The target is a phosphopantetheine-binding protein from Candidatus Rokubacteria bacterium.

Target sequence: MNDVSREVYRIVGETLRVPPGELRPDLPIRAIPNAESIKMLTVILKVEKQFDVEIPDEATFGIETVGQFDELVQMLAAERAAANAR

Starting minibinder: SEEVKRLIEEIIEALEKGDSENAKKTIEKLEKIDADNISKNDRWRIGQLALHVKDEFEDEEELANELLKIALGLYEKEGRLDIVEYVLELLN

The two are predicted to dock like this:
């Protein structure tokens, strides 16, 4: 697990209060009760601040699991890092 | 913008603590931000925030309506009248 993924899972788990044993890549987001609450906005905002990224609303439409959300954030963070290196 | 994201975060934190006064003051700061400095994504977030407040903080209906009015003004400027009409029916 790389540093980006470690931080994404930490933010999701702490903010949405997911038990550590249940916080796996295949965990469906709809199985997390707090993911339908205002706390999901907090997750998004914390991730955007941590990695200096913008998560488009359209990008979340096909995301079903925590692992897929993590992959989206990894992609955005990599694009940001590449842009900064130029 | 970073300012808009910070304000949204502060509103959520105040509401979760039951601090309606601080939530109201922060919403007033959000209302004063120039609409041209609010990204499409942040406009969506303000709308989502309003709906969550209405659904999850039922005794804060006034604050939810203030947030919704802010989001509606932004959607009208963007030309999304279909969303505006739908939201106005919810405010009913």
């Amino acid at each position: 697990m790389n540093d980006v993924s470690r931080e994404v899972y930490r933010i999701v788990g702490e903010t949405l209060r997911v038990p550590p044993g249940e916080l796996r890549p295949d965990l469906p987001i709809r199985a997390i009760p707090n993911a339908e609450s205002i706390k999901m906005l907090t997750v998004i905002l914390k991730v955007e601040k941590q990695f200096d990224v913008e998560i488009p609303d359209e990008a979340t439409f096909g995301i079903e699991t925590v692992g897929q959300f993590d992959e989206l954030v990894q992609m955005l963070a990599a694009e940001r890092a590449a842009a900064n290196a130029r | 913008s970073e300012e808009v994201k910070r304000l949204i975060e502060e509103i959520i934190e105040a509401l979760e603590k039951g601090d309606s006064e601080n939530a109201k003051k922060t919403i007033e700061k959000l209302e004063k931000i120039d609409a041209d400095n609010i990204s499409k994504n942040d406009r969506w977030r303000i709308g989502q925030l309003a709906l969550h407040v209405k659904d999850e903080f039922e005794d804060e209906e006034e604050l939810a309506n203030e947030l919704l009015k802010i989001a509606l003004g932004l959607y009208e400027k963007e030309g999304r009248l279909d969303i505006v009409e739908y939201v106005l029916e919810l405010l009913n």

Every structure and every effect on binding described here comes from a prediction model, not a laboratory test.

## Step 1: E9M

E9M may render the binder more potent than the parent sequence, here the starting design. Both side chains, on the binder's first helix, lie against target L45, but uncharged methionine is probably a better neighbor for leucine than glutamate is. We carry M9 forward.

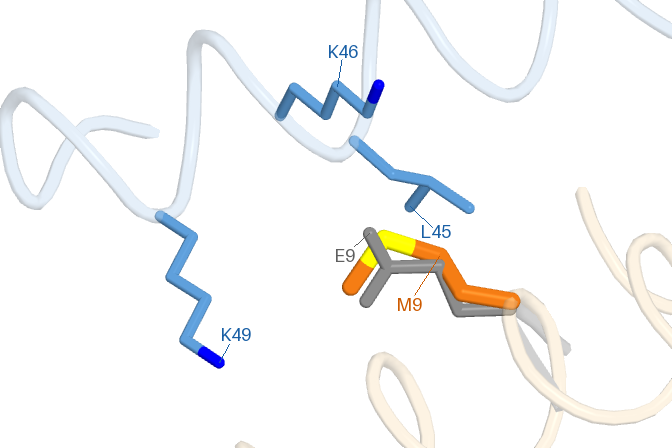
E9M near target L45, K46 and K49, with the old side chain gray, the new one orange and target residues blue. Throughout, dashed lines are the polar contacts of just the one model drawn; a bond that most other predictions lack is treated as absent in the text.

## Step 2: F57H

Consider F57H. Predicted affinity falls far below that of the parent sequence. From a binder loop, phenylalanine rests on target I38, whereas histidine finds no lasting partner. Binder L49 also loses target L41. The smaller, more polar ring seems a poor cover for this hydrophobic patch.

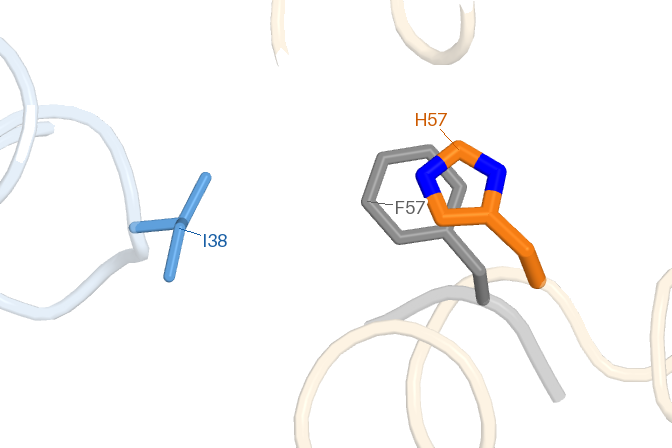
F57H beside target I38.

## Step 3: N41D

N41D presumably makes the binder inferior to the parent sequence. On the binder's third helix, asparagine hydrogen-bonds to target E54 and the backbone of I55. Aspartate trades these for contact with target P56 and a backbone bond at D57, but brings negative charge close to E54, D57 and E58. Repulsion likely outweighs the gains.

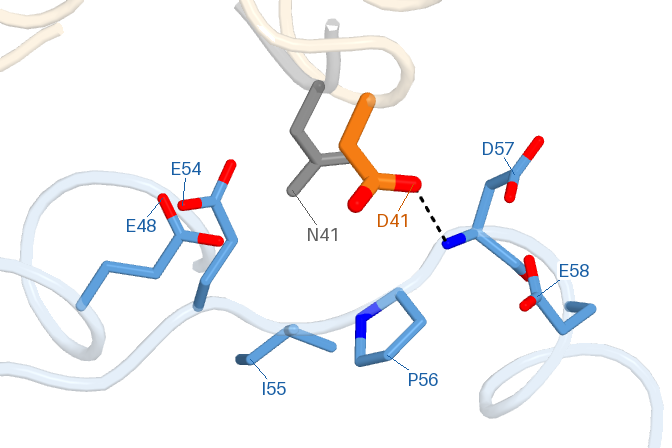
N41D among target E54, I55, P56, D57 and E58.

## Step 4: H52R

Following H52R, modelled binding is reduced. Histidine, on the binder's third helix, sits against target S37 and I38. Arginine keeps both, reaches target L41 and hydrogen-bonds to the backbone of S37. These added contacts do not explain the decline.

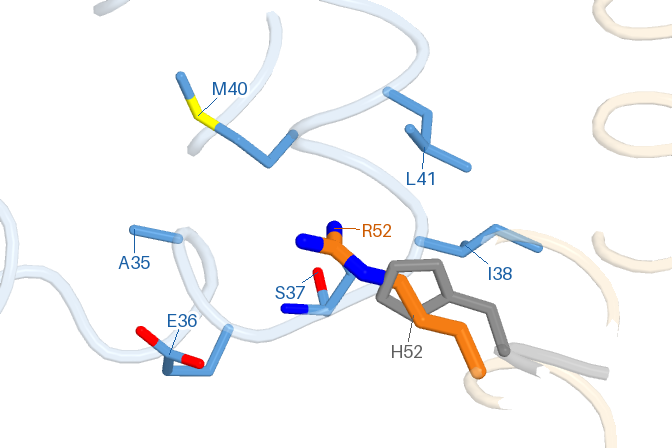
H52R near target S37, I38 and L41.

## Step 5: R45A

R45A may leave the binder far less potent than the parent sequence. From the third helix, arginine touches target L41, forms a salt bridge with E48 and hydrogen-bonds to the backbone of I55. With alanine, the model cannot place the binder reliably, suggesting that this long, positive side chain is an anchor.

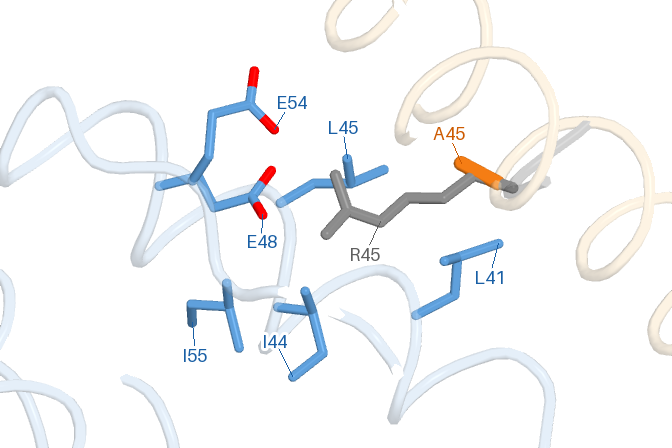
R45A laid onto the earlier design's pose, near target L41, E48 and I55.

## Step 6: E56K

Now take E56K, which sharply lowers predicted affinity. Binder E56 nestles against target S37 and I38 and hydrogen-bonds to the I38 backbone. Lysine holds none of this, and the salt bridge from binder E16 to target K39 goes too. Glutamate probably accepts a bond from a backbone NH, which lysine's side chain cannot do.

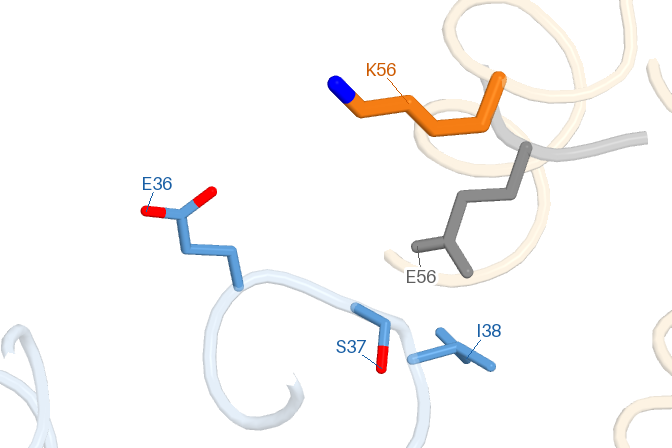
E56K beside target E36, S37 and I38.

## Step 7: R45K

R45K is expected to make the binder superior to the parent sequence. Lysine preserves the contact with target L41 and the salt bridge to E48, and adds packing on target L45, although the bond to the I55 backbone is absent in this model. Its slimmer tip may fit better among the leucines while still supplying the charge. K45 joins M9 in the parent sequence.

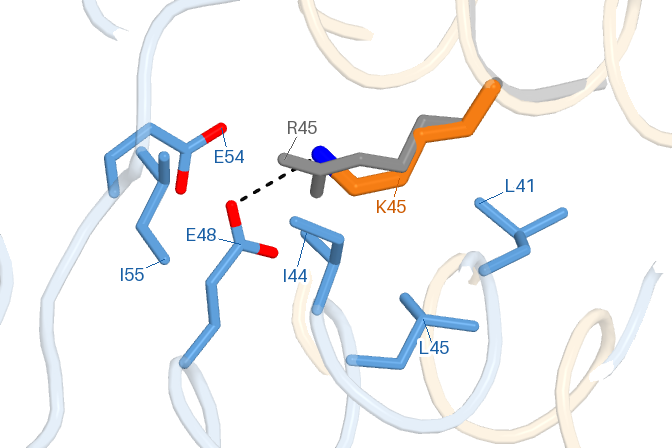
R45K among target L41, L45, E48 and I55.

## Step 8: I12T

After I12T, computed binding is greatly reduced. Isoleucine on the binder's first helix covers target I38 and L41. Threonine keeps I38 and hydrogen-bonds to target T42, but lets go of L41. The new polar bond apparently cannot replace isoleucine's close hydrophobic fit.

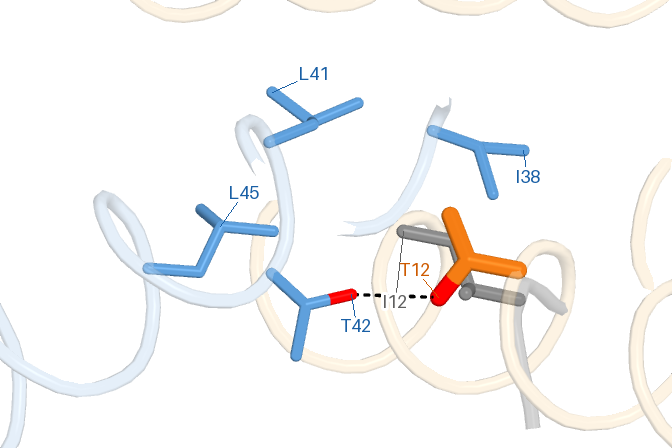
I12T near target I38, L41 and T42.

## Step 9: W44E/K45V

W44E/K45V may render the binder much less potent than the parent sequence. Binder W44 leans on target D57, while glutamate puts like charge beside D57 and E58. Valine at binder position 45 retains target L45 but loses L41 and the E48 salt bridge. Either substitution could be costly, and this step cannot separate them.

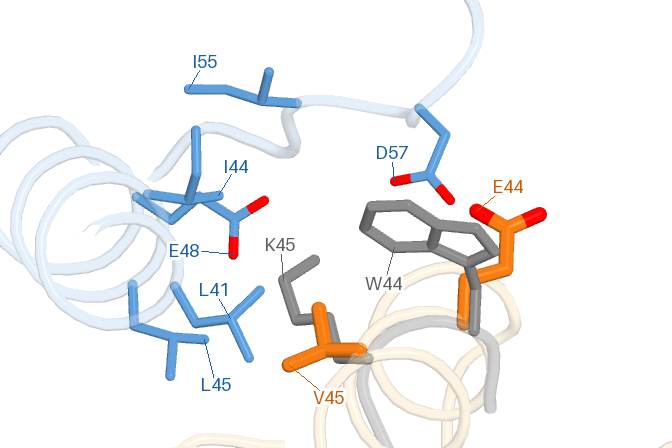
W44E/K45V near target L41, L45, E48 and D57.

## Step 10: D42R

Consider D42R. Predicted affinity drops steeply. Aspartate on the binder's third helix sits near the like charge of target E54, and arginine turns that into a salt bridge, which looks attractive. However, binder K5 loses its salt bridge to target E48. That exchange may contribute, but it hardly accounts for so large a drop.

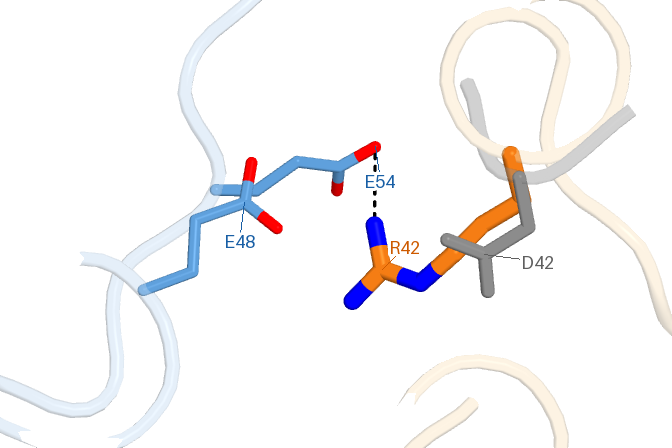
D42R beside target E48 and E54.

## Step 11: I12L

I12L presumably makes the binder far inferior to the parent sequence. Leucine touches target I38 and L41 just as isoleucine does, so the contacts offer no explanation. Taken with the threonine result, this suggests that binder position 12 needs isoleucine's particular shape as well as its hydrophobicity.

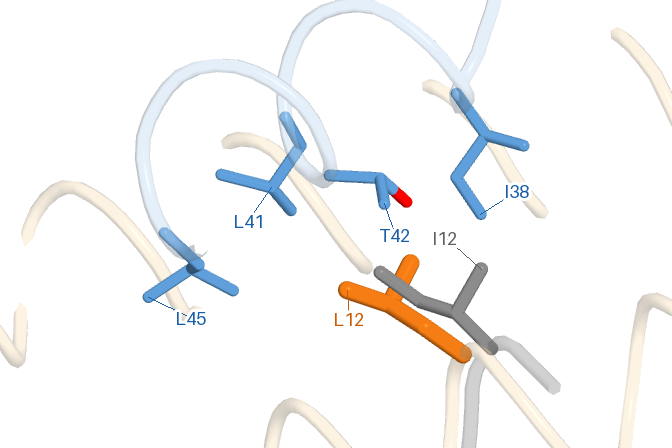
I12L against target I38 and L41.

## Step 12: E2Q/I83P

With E2Q/I83P, modelled binding is enhanced. Near the start of the binder's first helix, glutamate has no stable partner, while glutamine lies against target K49 and hydrogen-bonds to D52. Binder position 83, in the fifth helix, makes no lasting target contact before or after. A neutral amide plausibly suits the acidic D52, but neither substitution is tested alone, so neither can claim the gain. Both enter the parent sequence.

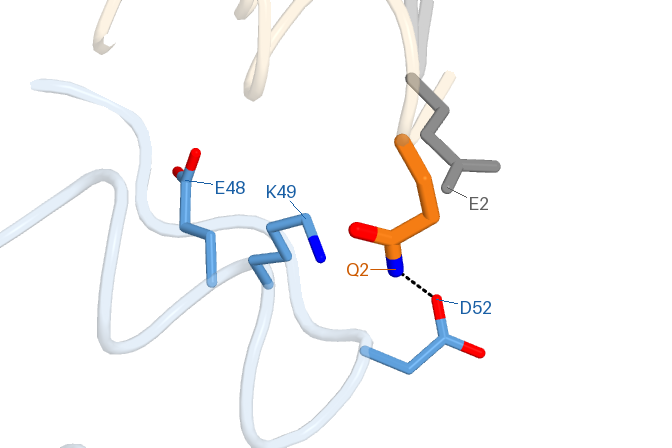
E2Q near target E48, K49 and D52.

## Step 13: M9R

M9R may make the binder far less potent than the parent sequence. Binder M9 now lies across target L45 and K46, and arginine yields no trustworthy docked structure. Positive charge beside K46 could be unwelcome. Since methionine also outperforms glutamate, an uncharged, hydrophobic side chain seems to suit this site.

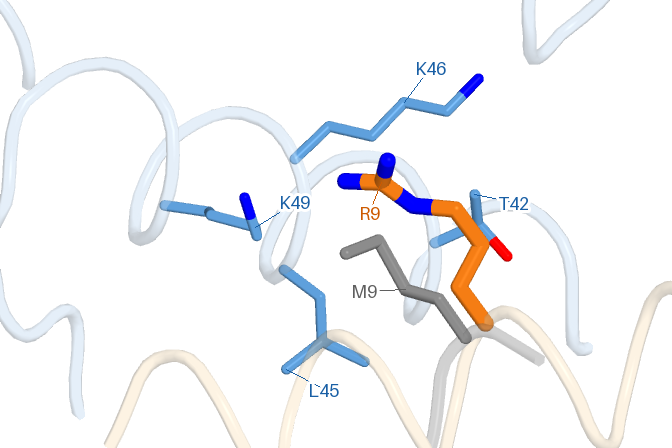
M9R laid onto the earlier design's pose, near target L45, K46 and K49.

## Step 14: N41E

Turning to N41E, predicted affinity is greatly lowered. In the parent sequence, binder N41 hydrogen-bonds to target E48 and E54. With glutamate, the binder's placement becomes uncertain. As with aspartate, the likely problem is replacing a hydrogen-bond donor with a negative charge among acidic residues.

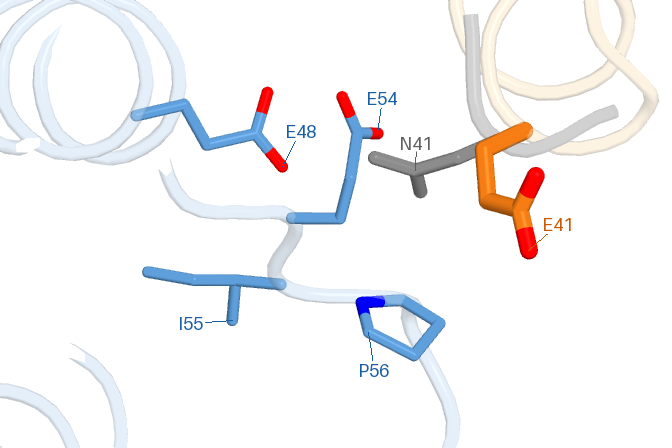
N41E laid onto the earlier design's pose, near target E48 and E54.

## Step 15: E16R

E16R is expected to leave the binder inferior to the parent sequence. Glutamate on the binder's first helix forms a salt bridge with target K39. Arginine still touches that lysine, but attraction gives way to like charges side by side, which probably explains the decline.

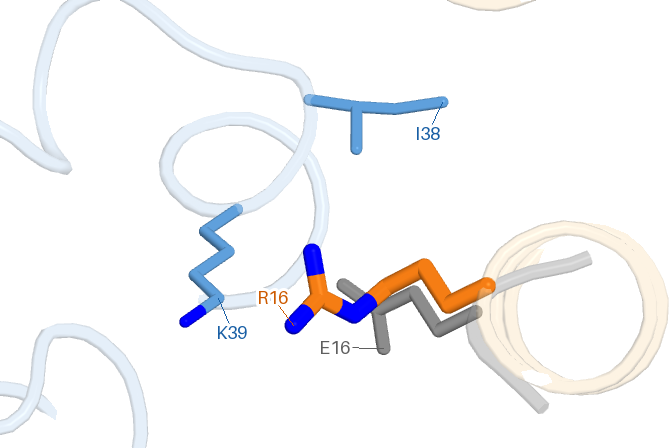
E16R beside target I38 and K39.

## Step 16: S39Q/N41Q

Following S39Q/N41Q, computed binding is reduced. Binder S39, in a loop, only grazes target E54, and glutamine there has no consistent partner. Binder Q41 keeps the hydrogen bond to target E54 but loses the one to E48. The longer amide may fit less well, although the paired substitutions leave the cause open.

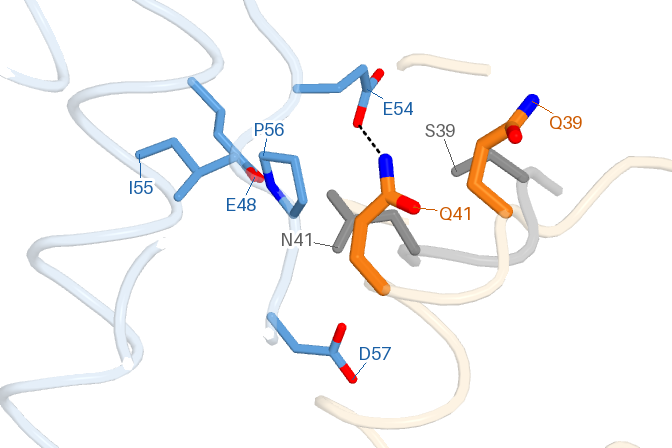
S39Q/N41Q near target E48, E54 and D57.

## What this target wants

The best design overall is the one from step 12, carrying E2Q/E9M/R45K/I83P. It is predicted to bind far better than the starting design, with a confidently modelled interface.

Final minibinder: SQEVKRLIMEIIEALEKGDSENAKKTIEKLEKIDADNISKNDRWKIGQLALHVKDEFEDEEELANELLKIALGLYEKEGRLDPVEYVLELLN

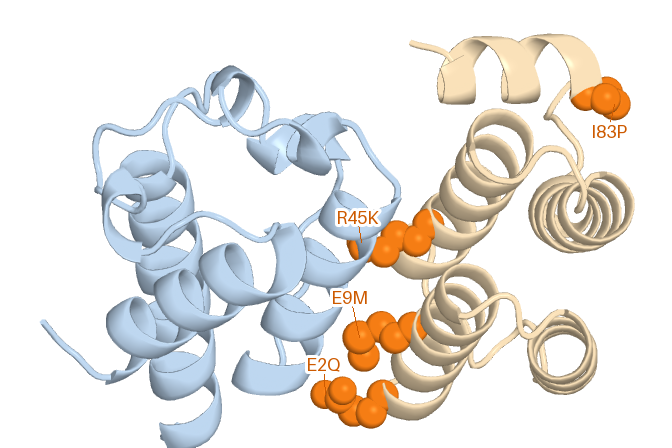
The final complex, with the target pale blue, the binder pale orange and side chains that differ from the start as orange spheres.

The predictions favor hydrophobic cover for the target's helical patch of I38, L41 and L45. Binder I8, M9, I12, L49 and F57 supply it, with methionine preferred at 9, isoleucine at 12 and phenylalanine at 57. Nearby, the binder does best with histidine at 52, glutamate at 56 to meet the target's I38 backbone, and glutamate at 16 to pair with target K39.

Toward the target's acidic side, the predictions favor a long, positive side chain at binder position 45, preferably lysine, which lies along the leucines and reaches target E48. Binder position 41 suits a short, neutral amide that bonds to target E48 and E54. Binder K5 pairs with those same glutamates, W44 rests on target D57 and Q2 bonds to target D52, though none of these is tested alone.

The models argue against acids at binder position 41, a short side chain at 45, positive charge at 9, 16 or 56, and more polar replacements at 12 or 57. Even plausible substitutions need checking: leucine at 12 keeps its contacts, and arginine at 42 or 52 adds new ones, yet each is predicted to weaken binding.